Side-chain swaps in a minibinder against F1845 fimbrial protein

The target was F1845 fimbrial protein from Escherichia coli: TFQASGTTGITTLTVTEECRVQVGNVTATLARSKLKDDTAIGVIGVTALGCNGLQAALQADPDNYDATNLYMTSRNHDKLNVKLKATDGSSWTYGNGVFYKTEGGNWGGHVGISVDGNQTDKPTGEYTLNLTGGYWTN

The starting design was a 71-residue minibinder: SEYKFEVEYKSSDGVGSYSFAMIAKSLNEAKELYELQLRGASKSKLKENEDFKKYIKKLKEAFEKFIEENN

Structure prediction before any mutation:
Amino acid sequence: TFQASGTTGITTLTVTEECRVQVGNVTATLARSKLKDDTAIGVIGVTALGCNGLQAALQADPDNYDATNLYMTSRNHDKLNVKLKATDGSSWTYGNGVFYKTEGGNWGGHVGISVDGNQTDKPTGEYTLNLTGGYWTN
Amino acid sequence: SEYKFEVEYKSSDGVGSYSFAMIAKSLNEAKELYELQLRGASKSKLKENEDFKKYIKKLKEAFEKFIEENN
């Protein structure tokens, strides 16, 4: 019978996908009085190439979401709630900081960022949202 | 090496912006990314928006120059 008397060796193979999702950068300047529901902040170009059957996705940085909300964040930790929407009417789902397309494959288009709810009481300052391109798997 | 292409258009009221950015491994890949973006633009609910149309015009002009400069 086998008698274990040595050490365990581990072989690791990382298998990756060629799917690459790229996200543009936008800037905006809004007076605090304009921070009302649906006020447009910007329109981001997004491309997904090499994504055969894979769902394009954008992931917010951990500092930009919680269980319920997606937000832009200031250096003072103020939060400005925002929402994302693909402008071509394609179906995307948002949850826990991830915005992903329900249908897989290559895609090109635009994602609008807008203010989510009236927030005219927010402090002035610079707010940022960091989005990383990737893909979603179930 | 890599090919980088970016364009940003500020809206006419100066408030927000529209952008496209890519990094491509070849000019053929750059063209594929550009064509995907234009296809998305043609399907956009913003396609009749005047600022969006100006953004797309700027994108097309910038990409033509980019291709010329890299041939």
């Amino acid at each position: 019978t086998f008698q274990a008397s040595g050490t365990t060796g581990i072989t690791t193979l990382t298998v990756t996908e060629e799917c690459r999702v790229q996200v543009g950068n936008v800037t905006a300047t809004l007076a605090r009085s304009k921070l009302k529901d649906d006020t447009a902040i910007g329109v981001i170009g997004v491309t997904a190439l090499g994504c055969n059957g894979l769902q394009a996705a954008l992931q917010a940085d951990p500092d930009n979401y919680d269980a319920t909300n997606l937000y832009m964040t200031s250096r003072n930790h103020d939060k400005l709630n925002v929402k994302l929407k693909a402008t071509d009417g394609s179906s995307w789902t948002y949850g826990n900081g991830v915005f992903y397309k329900t249908e897989g494959g290559n895609w090109g288009g635009h994602v609008g960022i807008s203010v989510d709810g009236n927030q005219t009481d927010k402090p002035t300052g610079e707010y940022t949202l960091n989005l990383t391109g990737g893909y979603w798997t179930n | 090496s890599e090919y980088k292409f970016e364009v940003e258009y500020k809206s006419s009221d100066g408030v927000g912006s529209y952008s496209f950015a890519m990094i491509a491994k070849s000019l053929n890949e750059a063209k594929e990314l550009y064509e995907l973006q234009l296809r998305g633009a043609s399907k956009s609910k913003l396609k009749e928006n005047e600022d969006f149309k100006k953004y797309i015009k700027k994108l097309k002009e910038a990409f033509e120059k980019f291709i010329e400069e890299n041939n």

All structures and outcomes here were computed rather than measured, so read every change in binding as a prediction.

The site lay mostly on the target's β-strands. In the binder's second strand, S17 and S19 made backbone hydrogen bonds with target T27, V43 and G45. The binder's first helix rested against target T47, L49 and W107, the following loop met target T87, and the second helix covered target H110. Each variant was made from, and compared with, the best design so far, called the reference.

1. Predicted binding improved after E8M, G16F and M22Q. Binder loop residue G16, lacking a side chain, had only grazed the target, whereas F16 lay against target A28, A40, I41 and G42. M8 gave up the glutamate's hydrogen bonds to target T27, and binder position 22 stayed peripheral. Burial of the new ring was a plausible source of the gain, though the swaps were not tested separately here. This variant became the reference.

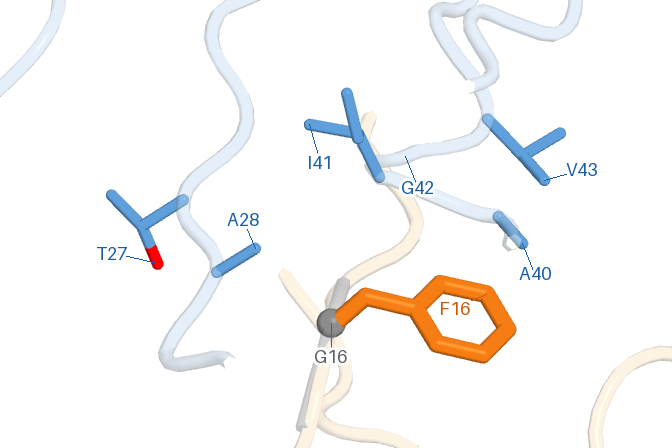
G16F, with the old residue gray, the new side chain orange and target residues, including A28, A40, I41 and G42, blue. Throughout, dashed lines are the polar contacts of just the one model drawn; only those that persist from model to model count as bonds in the text.

2. Under Y18W, E32F and G40N, computed affinity fell sharply. Binder strand residue Y18 had rested on target V43, while in the first helix E32 skimmed target L49 and G40 skimmed target D88, G108 and G109. Every swap added bulk, so crowding was possible, but the complex could not be modelled reliably enough to tell.

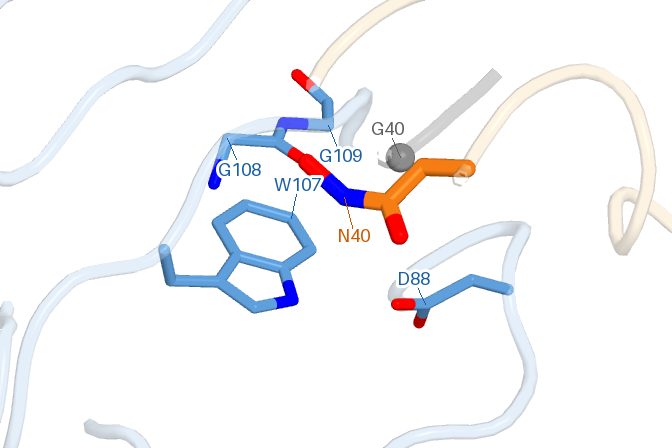
G40N beside target D88, W107, G108 and G109.

3. Following K10Y, S17V and S19T, the binder was expected to bind far less tightly. V17 kept the backbone bond to target V43 but merely leaned on target T27, where serine had hydrogen-bonded. T19 lost the bond to the backbone of target N25, and binder position 10 remained marginal. Branched side chains usually suit strands, but may have fitted this closely paired stretch poorly.

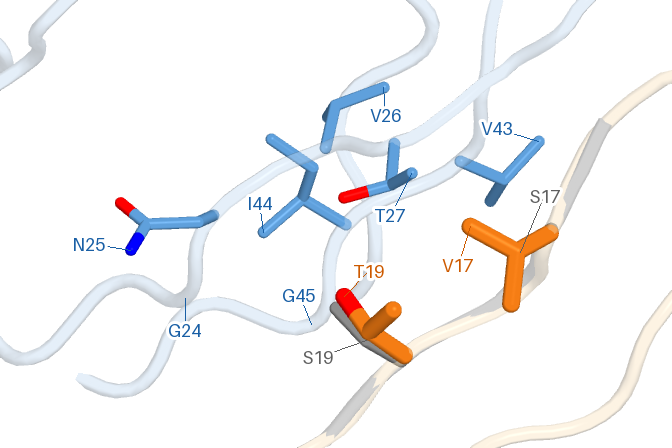
S19T and S17V with target N25, T27, V43 and G45.

4. Modelled binding deteriorated after F16E alone. Of the target patch that the ring had covered, glutamate held only I41, letting go of A28, A40 and G42. A charged group is costly to strip of water and probably made a poor cover for these nonpolar residues.

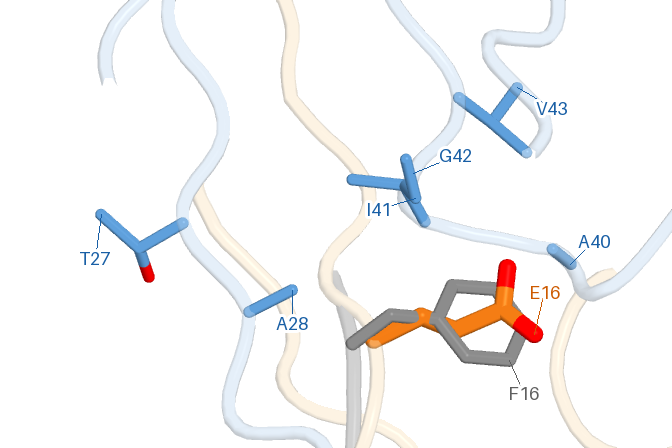
F16E facing target A28, A40, I41 and G42.

5. Under F16L, predicted affinity went down. Leucine reached target A40 and G42 but not A28 or I41, and binder L36 lost touch with target W107. A new salt bridge from binder K25 to target E17 did not compensate. Being hydrophobic was apparently not enough at position 16, where shape also seemed to count.

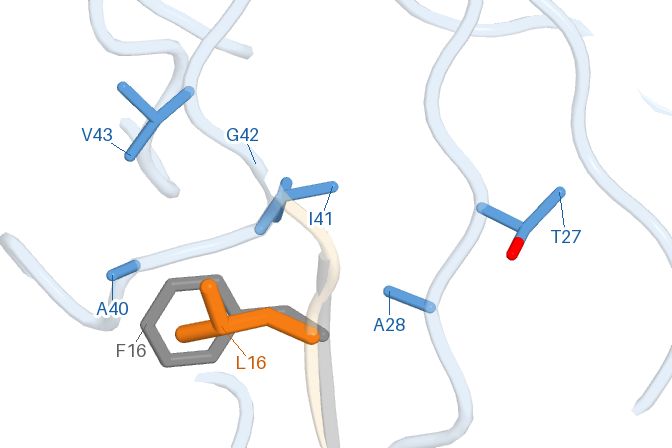
F16L near target A28, A40, I41 and G42.

6. Following K43H, the binder was predicted to hold the target less tightly. This residue in the first helix had brushed target T87 and D88, and histidine brushed only D88, a difference too small to explain the result. Farther away, binder E29 came off target L49 and binder L33 came off target T47, so the helix may have shifted.

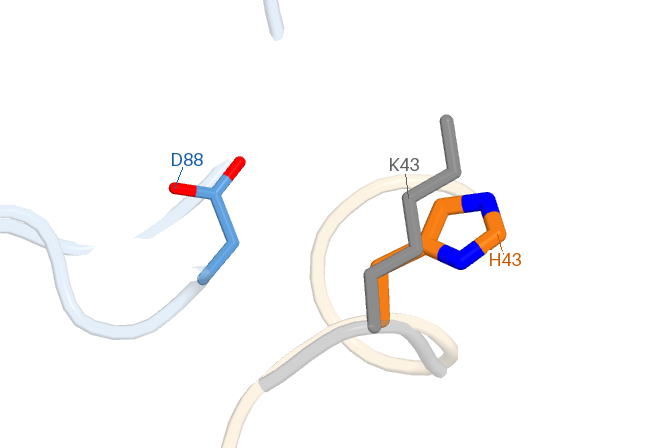
K43H next to target D88.

7. Computed binding improved slightly after L33I. From the binder's first helix, isoleucine sat against target T47 and L49 just as leucine had, and binder Q37 regained a hydrogen bond to target H110 that had disappeared in variant 1. Branching nearer the backbone may have adjusted the fit, though the contacts gave no firm explanation. The swap was carried into the new reference.

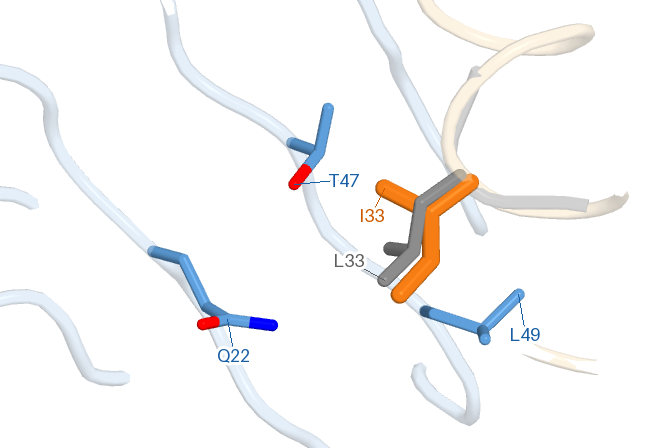
L33I with target Q22, T47 and L49.

8. Under V7L, M8E and V15K, modelled affinity went up. Restoring E8 in the binder's first strand restored hydrogen bonds to the side chain and backbone of target T27, which methionine had not supplied. Binder loop residue K15 kept valine's backbone bond to target T29 and its contact with target L30, despite approaching the like charge of target K34. L7 made no lasting contact. The recovered polar bonds offered a likely reason, but no swap was isolated. This variant became the reference.

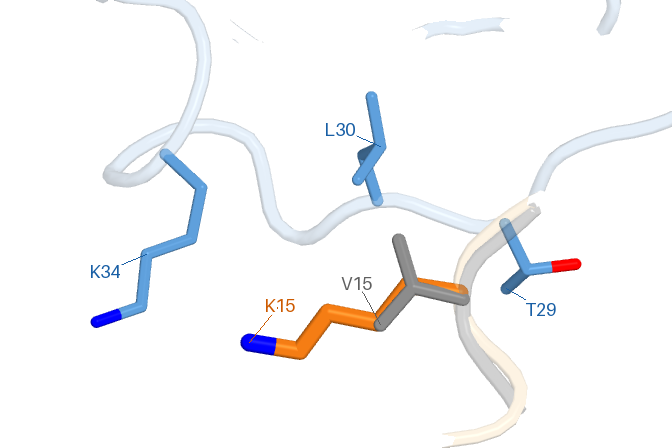
V15K beside target T29, L30 and K34.

9. Following K15Y, Q22K and S44Q, the binder was expected to bind much more weakly. In the reference, binder K15 had engaged target T29 and L30, binder Q22 had grazed target Q22, and binder S44 had hydrogen-bonded to target T87. Larger side chains might have disturbed both binder loops, but without a dependable bound model the cause stayed unknown.

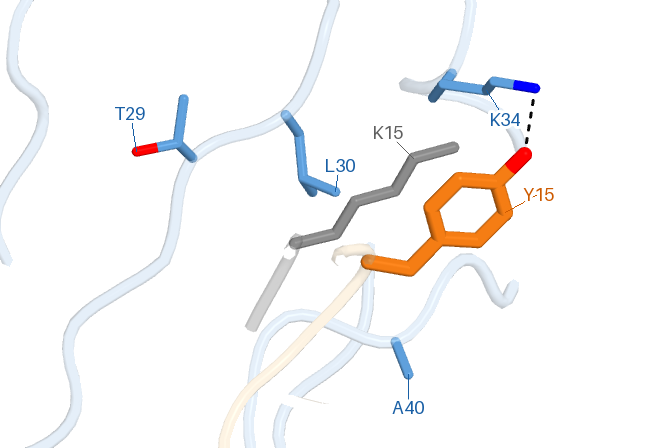
K15Y with target T29, L30, K34 and A40.

10. Predicted binding deteriorated greatly after K15L, S19N and E32N. L15 replaced the charge repulsion near target K34 with packing, N19 preserved serine's contacts, and N32 drew away from target L49. Elsewhere, binder E8, F16 and E29 lost contacts with the target's T27 backbone, G42 and L49, respectively. This suggested a general loosening, although the local changes did not account for so large a drop.

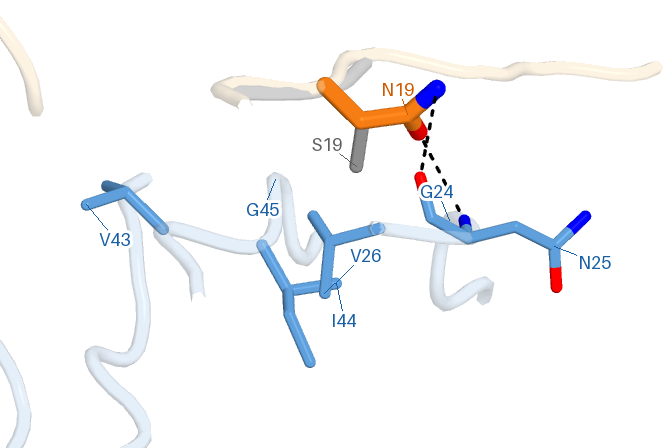
S19N among target G24, N25, V43 and G45.

11. Under K10N, S17Y and A21H, computed affinity dropped steeply. The shorter N10 lost lysine's hydrogen bond to target T27, and Y17 lost backbone pairing with that residue while still touching it. H21 remained peripheral. Bonds from binder E8 to target T27 and from binder K15 to target T29 also vanished, as though the bulky tyrosine had pried this edge open, though its share was not isolated.

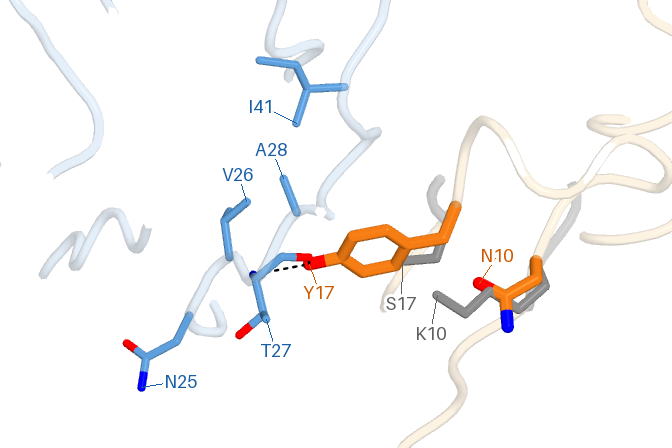
S17Y and K10N near target N25, T27, A28 and I41.

12. Following E8N, I23W and K45Y, the binder was predicted to bind far less tightly. W23 added packing against target R20 and Q22, and Y45 traded repulsion from target K85 for packing. However, N8 no longer bonded to target T27, nor did binder K10, and binder K15 released target T29 and L30. The new aromatic contacts apparently could not offset losses along that stretch.

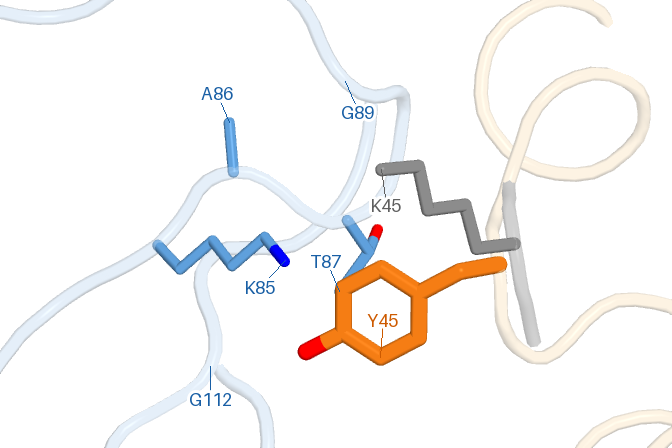
K45Y with target K85, A86 and T87.

13. Modelled binding remained comparable after F16I, and the reference kept phenylalanine. Isoleucine lost target G42 but covered target A40 and I41 together, which neither glutamate nor leucine had done on an earlier reference. Spanning those residues may therefore have mattered more than having an aromatic ring.

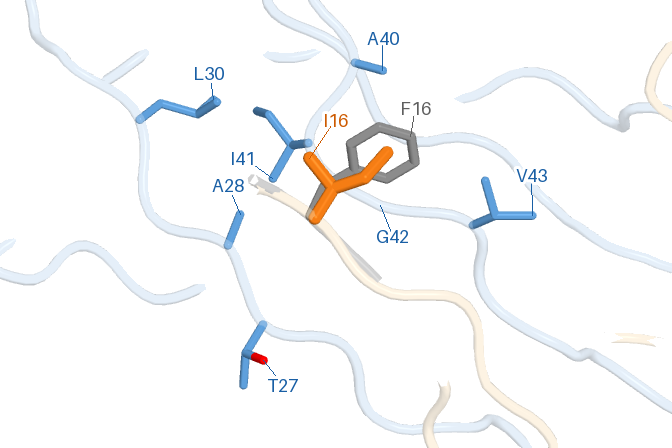
F16I facing target A28, A40, I41 and G42.

14. Under S19L, E29L and K45S, predicted affinity fell a long way. Binder S19 had nestled against target G24 and N25, binder E29 had formed a salt bridge with target R20, and binder K45 had paired its backbone with target T87. Leucine could have crowded the first site and could not supply the charge at the second. No trustworthy bound arrangement emerged, so both ideas remained conjecture.

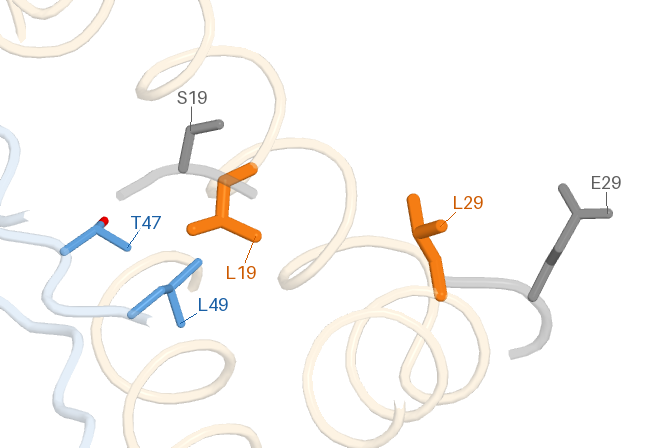
S19L and E29L with target T47 and L49, the old binder overlaid on the new pose.

15. Computed binding deteriorated severely after E32S, K45Y and Y55T. S32 still touched target L49, and Y45 lay against target K85 and T87. In the binder's second helix, the small T55 lost tyrosine's hydrogen bond and packing with target H110, although binder Y18 picked up similar contacts. Binder E8 and K15 also lost their bonds to target T27 and T29, so either region could have contributed.

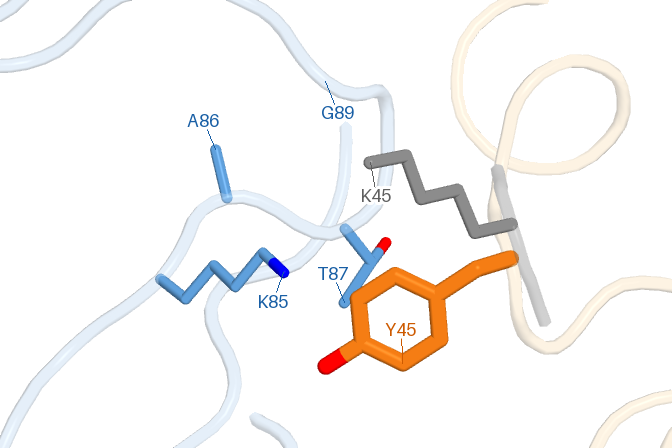
K45Y beside target K85, T87 and G89.

Variant 8 was the best design overall, with predicted binding far better than that of the start. It carried V7L, V15K, G16F, M22Q and L33I, with position 8 back at glutamate: SEYKFELEYKSSDGKFSYSFAQIAKSLNEAKEIYELQLRGASKSKLKENEDFKKYIKKLKEAFEKFIEENN

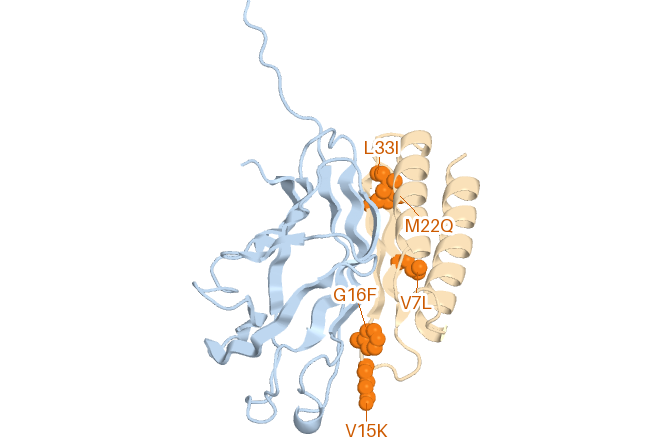
The whole final complex, with the target pale blue, the binder pale orange and side chains that differ from the start as orange spheres.

The predictions favored a binder that paired its backbone with target T27, T29, V43 and G45. That meant small serines at binder positions 17 and 19, supported by long polar side chains at 8 and 10 that reached target T27. At binder position 16, they favored a hydrophobic side chain spanning target A40 and I41: phenylalanine or isoleucine rather than leucine or glutamate. Along the helices, the best model placed binder I33, slightly preferred to leucine, on target T47 and L49, and binder Q37, F52 and Y55 around target H110. Lysine fared better than histidine at binder position 43.

The changes to avoid on these predictions were enlarging binder S17 or S19, shrinking binder Y55, and gaining aromatic contacts at the expense of bonds to target T27 and T29. Each of those came bundled with other swaps, so these cautions were less certain than the lessons from single swaps.